# Mutating an antibody Fv against a Verrucomicrobiales carrier domain-containing protein

The target, a carrier domain-containing protein from Verrucomicrobiales (residues unprefixed): MNVTQTVLEFFDSRGGLPGSTEQEKLACAYLDAKVIDSMGIIDMISHFEDTFGIRFEADDMQSEEFQTVGGLVQVIEKLRAAA

The starting Fv (heavy chain H: and light chain L:, each numbered sequentially): VH: QVQLQQSGADLVRPGASVKLSCTASGFIFRRFYMHWVKQRPEQGLEWIGRIDPSDGKTKYAPKFQDKATLTADTSSNTAYLQLSSLTSEDTAVYYCGRALLEPSWGQGTTLTVSS VL: DIVMTQSQKLMSTSVGDRVSITCKASQIISKKLAWYQQKPGQSPKPLIYLASNRNTGVPDRFTGSGSGTDFTLTINNVQSDDLADYFCLQSYSTPYTFGAGTKLELK

Here is the predicted structure of the unmutated complex.
Amino acid sequence: MNVTQTVLEFFDSRGGLPGSTEQEKLACAYLDAKVIDSMGIIDMISHFEDTFGIRFEADDMQSEEFQTVGGLVQVIEKLRAAA
Amino acid sequence: QVQLQQSGADLVRPGASVKLSCTASGFIFRRFYMHWVKQRPEQGLEWIGRIDPSDGKTKYAPKFQDKATLTADTSSNTAYLQLSSLTSEDTAVYYCGRALLEPSWGQGTTLTVSS
Amino acid sequence: DIVMTQSQKLMSTSVGDRVSITCKASQIISKKLAWYQQKPGQSPKPLIYLASNRNTGVPDRFTGSGSGTDFTLTINNVQSDDLADYFCLQSYSTPYTFGAGTKLELK
């Protein structure tokens, strides 16, 4: 699976991210930029849990990483790489 | 590497119960949902349900609600599928999977229900 | 329950051909559609997730397309190793449901 591509596709399906480059899109704080609202966060979590089979914990969702698109990718990558 | 090792083939009588196992390695078991799938030649693949190993919460397909019980034991990294009141319709191959969409399915367990 | 229909049960092809296997959902499922390959005596192998994304190790000749209700798995330059059963799965809502499958065989 390509985590970065999967995450970017999710946001593209919700109207897209600000920025013209992948790096700019990954830097987006998606709640602050109003790309999705708080109900959209529930949908987002369910989507990635179903797609990757992972279970997010409260500590993940409260982390600073979880607040940007790129940080969200890193949270998912860490969960999938840990063994 | 991610591995799911399922229990061996089983032959059981109608009316009995059976508990199939799926032992995980190569990942943090409590952080992934575990899924179970039934396969019969004429009826194809059917999703039975999933379990969150960390808290035991389950979700079942309605047709399996009264047939299947999913459990997990994080101390042994093992997920279980219990099937009750067995009939010939329960004769199938049963798969476990860490995630349906990733290539991490167990090898399957063949269950035969015969009088 | 969302019904996944694969209208072609059996498709005959030749090595080098292009084959398209279809799957139709009984309601809109967005892009929450996956494709699996299964060979005799083996577990199903996930090929495509979210309609169009290849899993690691899946050759580029496998492509998935579609959104909503109509989905297609296309195999370009069919190889003998591609002869298998192919299933679709929706993961839009529980219970998750599979198509009945399409068997790909040589002419």

All structures and binding changes came from a computational model judging predicted interfaces, and none was measured.

## Step 1: H:F27Y/H:E102Y

H:F27, in CDR-H1, grazed the target's terminal A82 and A83, while H:E102, in CDR-H3, lay against M1 and formed a salt bridge with R80. Once both became tyrosine, the predicted interaction weakened sharply, and the starting design remained the current lead.

The variant could not be placed reliably on the target. Removing the counter-charge to R80 may have been costly, especially with H:R98 close to that arginine, but the two mutations were not separated.

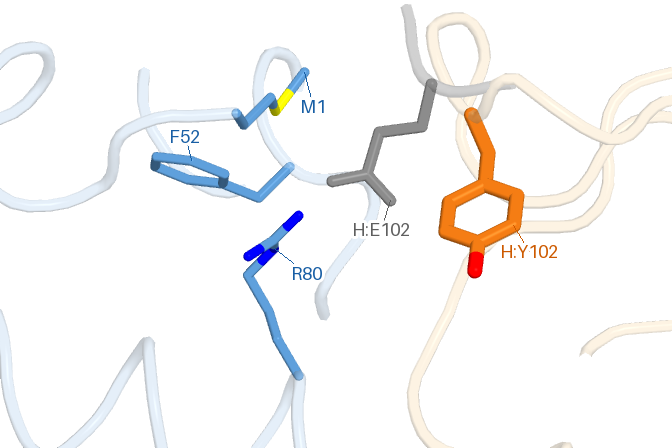
H:E102Y near M1, F52 and R80, with the variant laid onto the earlier pose, the old side chain gray, the new one orange and target residues blue. The close-ups each come from a single predicted structure, whose polar contacts are dashed; only those that persist from model to model count as bonds in the text.

## Step 2: H:L101V/L:S91D

H:L101, in CDR-H3, rested on M1 and T51, and L:S91, in CDR-L3, only brushed D50. Predicted binding was diminished by the pair, which was dropped.

The shorter valine hardly reached M1 and T51, and L:D91 made only slight contact with D50. L:K32 gained a salt bridge to D50, but this apparently could not offset the looser packing, the extra acid near D50, or both.

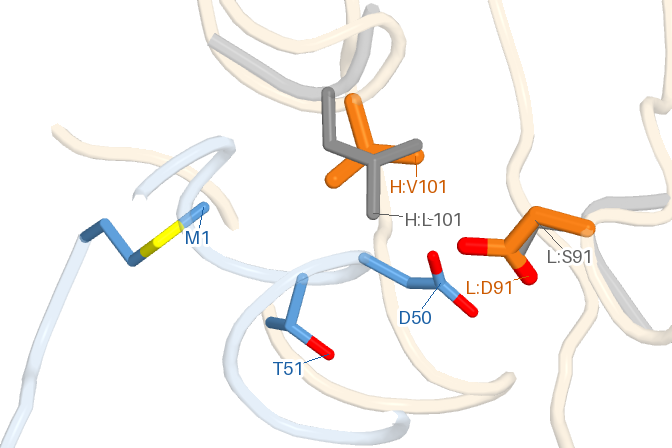
H:L101V/L:S91D with target residues M1, D50 and T51.

## Step 3: L:N53H

L:N53, in CDR-L2, hydrogen-bonded to E9 on the target's first helix. Introducing histidine gave a decline in predicted binding, so the asparagine stayed.

The histidine kept that bond and leaned against Q5 and E9, while elsewhere H:Y33 lost its packing against E49. With the local contacts looking no poorer, the decline had no clear explanation.

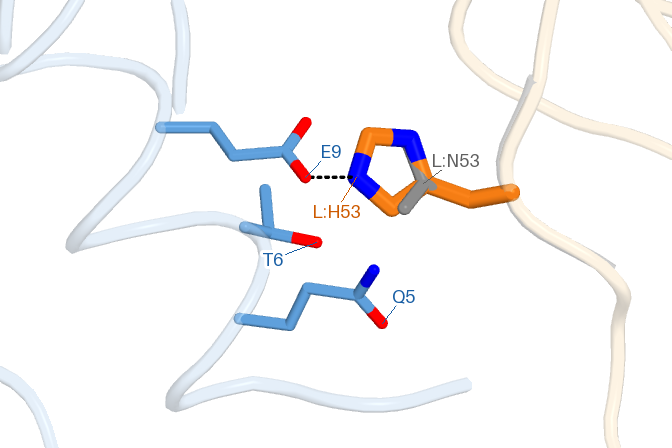
L:N53H with target residues Q5, T6 and E9.

## Step 4: H:R31N/H:F32I

In CDR-H1, H:R31 hydrogen-bonded to the backbone of R55, lay along E57 and L79, and formed salt bridges with E57 and D60. Its neighbor H:F32 sat against I54, L79 and R80. The prediction for the double mutant was that binding fell steeply, and it was discarded.

No dependable pose emerged. Asparagine lacks the charge and reach to pair with those acids, and isoleucine lacks the broad face of a ring, so either could have been responsible.

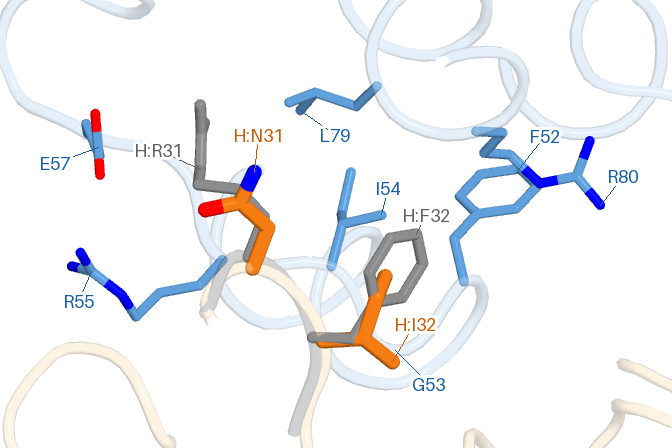
H:R31N/H:F32I laid onto the earlier pose, with F52, G53, I54, R55, E57, L79 and R80.

## Step 5: H:F27Y/H:D52E

H:F27 lightly touched A82 and A83, and H:D52, in CDR-H2, nestled against R55 in a salt bridge. Set against the current lead, this variant was predicted to be a far weaker binder and was not kept.

Its position on the target was uncertain. Glutamate preserves the charge, but its extra methylene may have spoiled the fit to R55. H:F27Y was also present in step 1, however, and could have driven both losses.

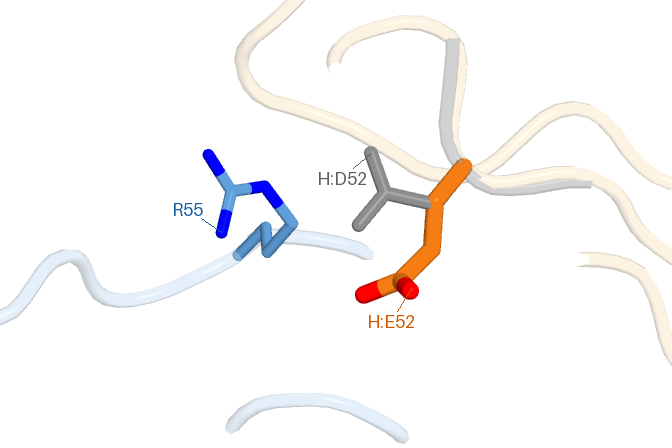
H:D52E laid onto the earlier pose, with target residue R55.

## Step 6: L:L50D/L:T56S

In CDR-L2, L:L50 covered H47 and T51, and L:T56 hydrogen-bonded to the backbone of M1. With both mutations made, predicted binding went down a long way, leaving the current lead unchanged.

The model found no convincing arrangement for the complex. Serine retains a hydroxyl, so I would suspect the aspartate, which put a charge in place of a hydrophobic contact on an already acidic helix. Neither was tested alone.

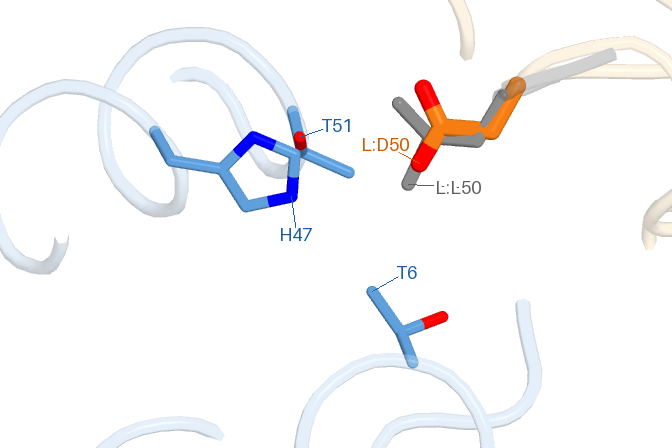
L:L50D with target residues T6, H47 and T51.

## Step 7: H:A99N

H:A99, in CDR-H3, made only glancing contact with F52 and G53. Once asparagine was introduced, the predicted interaction strengthened, and the variant became the current lead.

H:N99 fitted against F52 and G53 and hydrogen-bonded to the backbone of T51 and F52. These residues end a helix, where backbone carbonyls often lack partners. The amide probably satisfied them while filling space that alanine had left open.

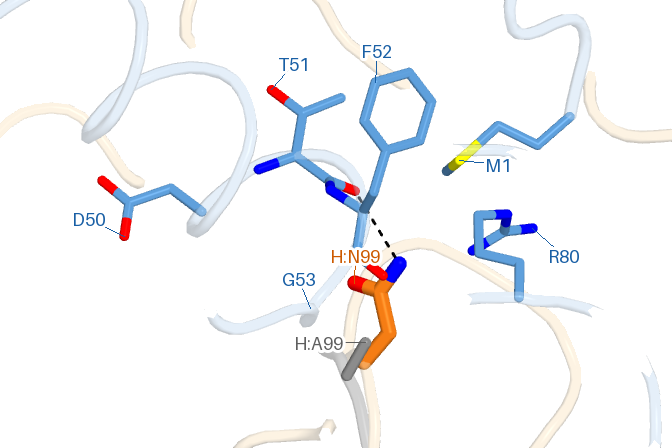
H:A99N with target residues M1, D50, T51, F52, G53 and R80.

## Step 8: H:R50K/L:N53H

H:R50, in CDR-H2, formed a salt bridge with D50, and L:N53 now hydrogen-bonded to Q5 as well as E9. Predicted binding was enhanced by the pair, and both mutations were carried forward.

The contacts did not explain the gain. H:K50 scarcely reached D50, while L:H53 rested on Q5 and kept the bond to E9. Hydrogen bonds from L:Y49 to T6 and from L:T56 to the M1 backbone disappeared. L:N53H alone had been unfavorable in step 3, but the background now included H:N99, so the lysine could not simply be given the credit.

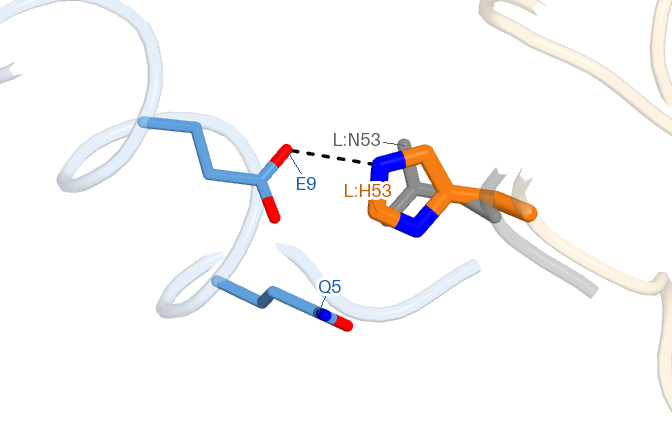
L:N53H with target residues Q5 and E9.

## Step 9: H:Y33F

H:Y33, in CDR-H1, lay across E49, I54 and R55, with a main-chain hydrogen bond to G53. Removing its hydroxyl gave essentially no shift in predicted binding, and the tyrosine was retained.

Phenylalanine reproduced these contacts, and H:I28 picked up packing against A82. The hydroxyl had bonded to E49 in the starting design but was not doing so in the current lead, which suggested that the ring did most of the work.

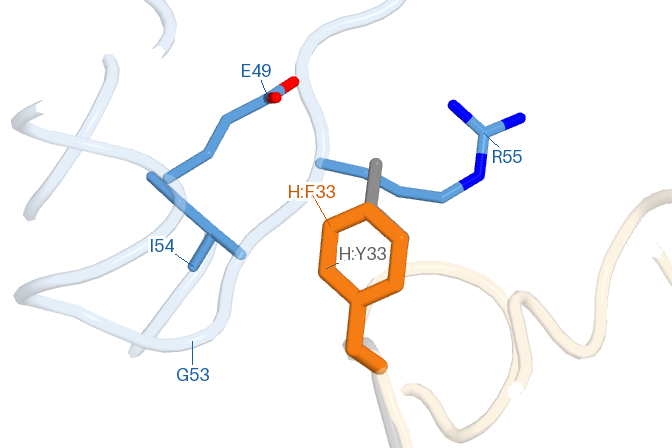
H:Y33F with target residues E49, G53, I54 and R55.

## Step 10: H:Y33H/H:K50Y

H:Y33 spanned E49, I54 and R55 and bonded to the G53 backbone, while H:K50 just skimmed D50. The computed verdict on replacing both was that binding dropped heavily, so the pair was set aside.

There was no trustworthy pose to inspect. Histidine offers a smaller, more polar ring, and tyrosine at H:50 brings bulk while removing a positive charge near D50. Either might have upset the fit.

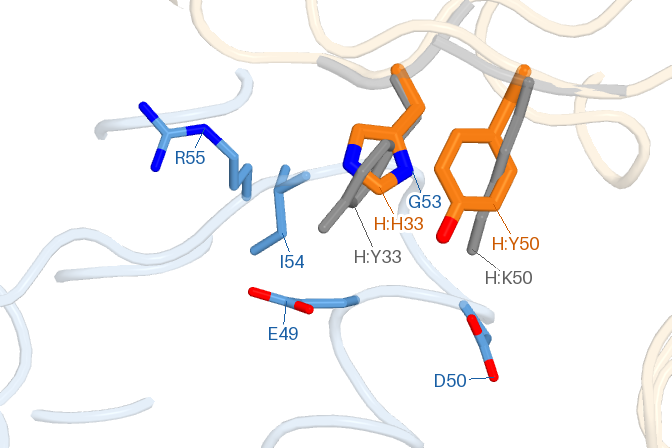
H:Y33H/H:K50Y laid onto the earlier pose, with E49, D50, G53, I54 and R55.

## Step 11: H:F32I

In the current lead, H:F32 was seated among G53, I54, L79 and R80. The isoleucine variant was predicted to be a much weaker binder and was rejected.

H:I32 retained only the contact with G53. Its neighbors suffered too: H:R31 came away from L79, and H:Y33 lost both its packing against I54 and its main-chain bond to G53. The phenyl ring therefore seemed to hold this stretch of CDR-H1 against the target, and its loss may have been enough to explain step 4.

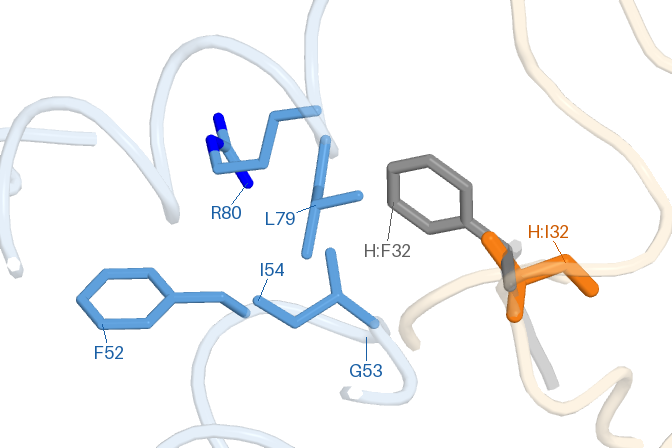
H:F32I with target residues F52, G53, I54, L79 and R80.

## Step 12: L:K32Y

L:K32, in CDR-L1, formed a salt bridge with D50 in the current lead. With tyrosine there, predicted binding went down markedly, and the lysine stayed.

L:Y32 leaned on H47 instead, and L:L50 lost its contact with T51. A new salt bridge from H:K50 to D50 and a hydrogen bond from H:Y33 to E49 did not rescue the variant. The lost charge may have mattered, or the bulky ring may have disturbed the light chain's seating on this helix.

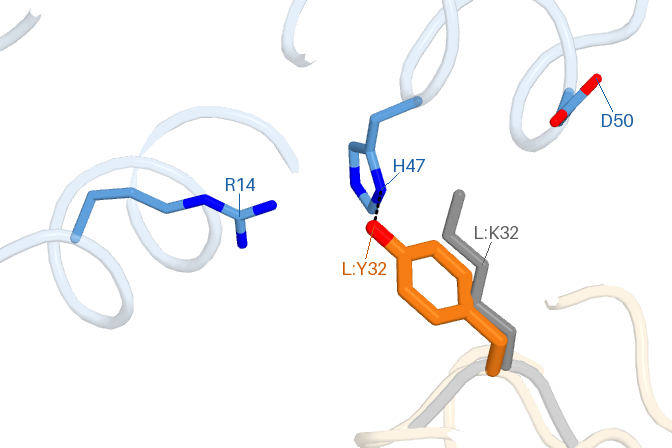
L:K32Y with target residues R14, H47 and D50.

## Step 13: H:Y33L/H:S54D

H:Y33 had its ring against E49, I54 and R55, and H:S54, in CDR-H2, hydrogen-bonded to R55. Once both were replaced, the predicted interaction weakened, and neither mutation was kept.

Leucine preserved the main-chain bond to G53 but none of the ring's packing. H:D54 lost the bond to R55 and sat near the like-charged E57. An unfavorable approach between H:R31 and R55 was relieved, but the lost packing and new repulsion probably outweighed it.

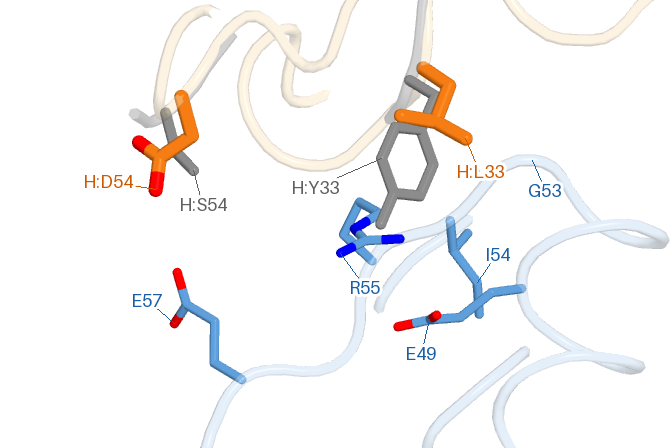
H:Y33L/H:S54D with target residues E49, G53, I54, R55 and E57.

## Step 14: H:F32L

This step returned to H:F32 and its seat among G53, I54, L79 and R80. Predicted binding was greatly diminished by leucine, so the phenylalanine remained.

The variant yielded no reliable binding geometry. Since leucine and isoleucine both fared badly despite their different branching, hydrophobicity alone seemed insufficient. The site probably needed the size and flatness of the ring.

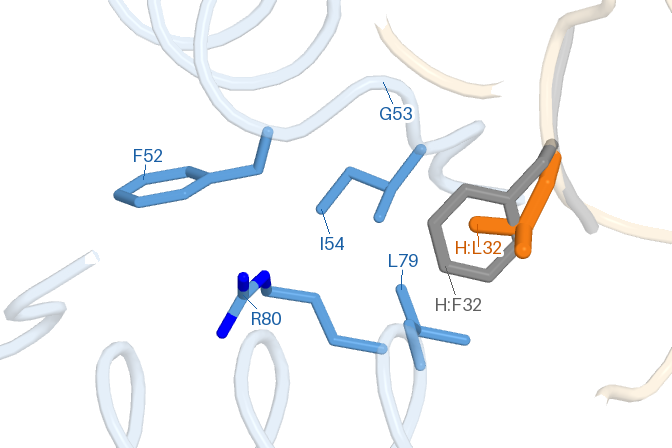
H:F32L with target residues F52, G53, I54, L79 and R80.

## Step 15: H:D52N

H:D52 lay against R55 and paired with its charge. Introducing asparagine brought a decline in predicted binding, and the aspartate was kept.

H:N52 still touched R55 and hydrogen-bonded to it, but could not form a salt bridge. The two side chains are nearly the same shape, making this fairly direct evidence that the charge contributed.

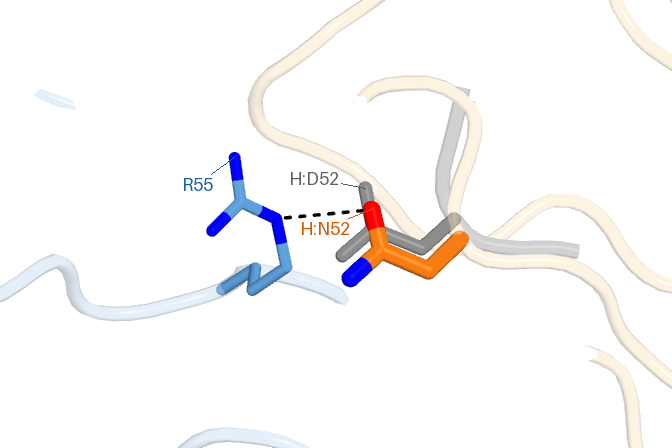
H:D52N with target residue R55.

## Step 16: L:Y96W

L:Y96, in CDR-L3, had hydrogen-bonded to D50 at the start but by now made only marginal contact with it. The prediction for tryptophan was that binding rose, and this variant became the current lead.

The larger indole pressed against D50. H:K50 gained a salt bridge to D50, H:Y33 regained its bond to E49, and H:R31 no longer sat close to the positive charge of R55. The same salt bridge and hydrogen bond had appeared in step 12 without an overall gain, so the added packing was plausibly part of the benefit.

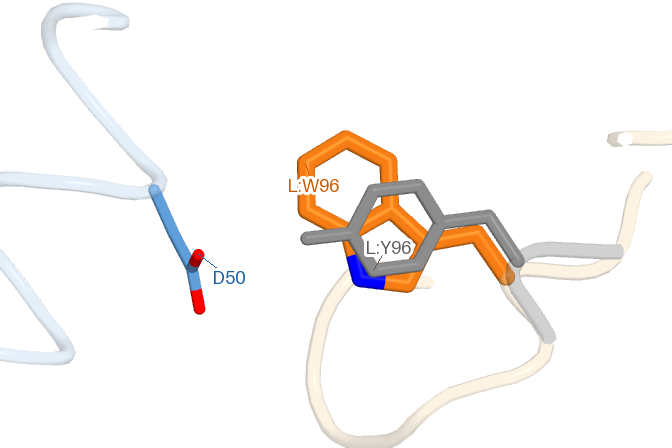
L:Y96W with target residue D50.

## The final design

The best design carried H:R50K/H:A99N/L:N53H/L:Y96W. It had a confidently modelled interface and was predicted to bind far better than the starting Fv.

Its sequence: VH: QVQLQQSGADLVRPGASVKLSCTASGFIFRRFYMHWVKQRPEQGLEWIGKIDPSDGKTKYAPKFQDKATLTADTSSNTAYLQLSSLTSEDTAVYYCGRNLLEPSWGQGTTLTVSS VL: DIVMTQSQKLMSTSVGDRVSITCKASQIISKKLAWYQQKPGQSPKPLIYLASHRNTGVPDRFTGSGSGTDFTLTINNVQSDDLADYFCLQSYSTPWTFGAGTKLELK

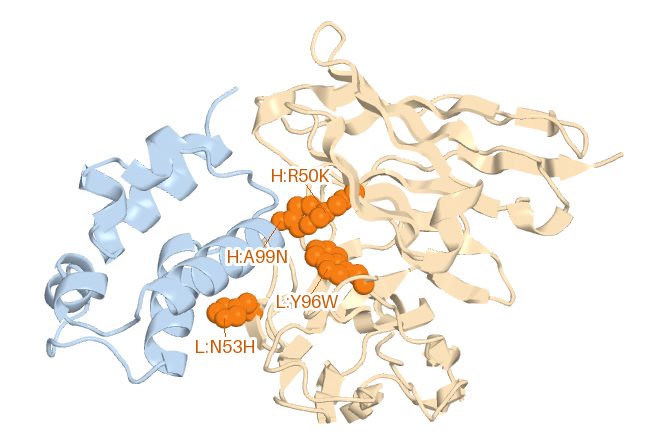
The whole final complex, with the target pale blue, the binder pale orange and the side chains that differ from the start as orange spheres.

## What this target wants from a binder

The predictions favored a close fit to the target's E49 to E57 segment and the neighboring L79 and R80. That meant phenylalanine at H:32, tyrosine or phenylalanine at H:33, and asparagine at H:99 to meet the backbone at the helix end. Around D50 they favored tryptophan at L:96 and lysine at L:32, with a positive residue at H:50. Lysine at H:50 and histidine at L:53 helped as a pair, although the histidine alone had hurt earlier.

Charge pairing was best supported for aspartate at H:52 opposite R55. H:R31 facing E57 and D60, H:E102 facing R80, and the leucines at H:101 and L:50 also looked worth keeping, though each was changed only alongside another mutation.

The predictions argued against aliphatic replacements for the ring at H:32, tyrosine at L:32 and neutralizing H:D52. More tentatively, they disfavored giving up the six-membered ring at H:33, a hydroxyl at H:27, and new acids at H:54, L:50 or L:91, along a target surface that already carried many.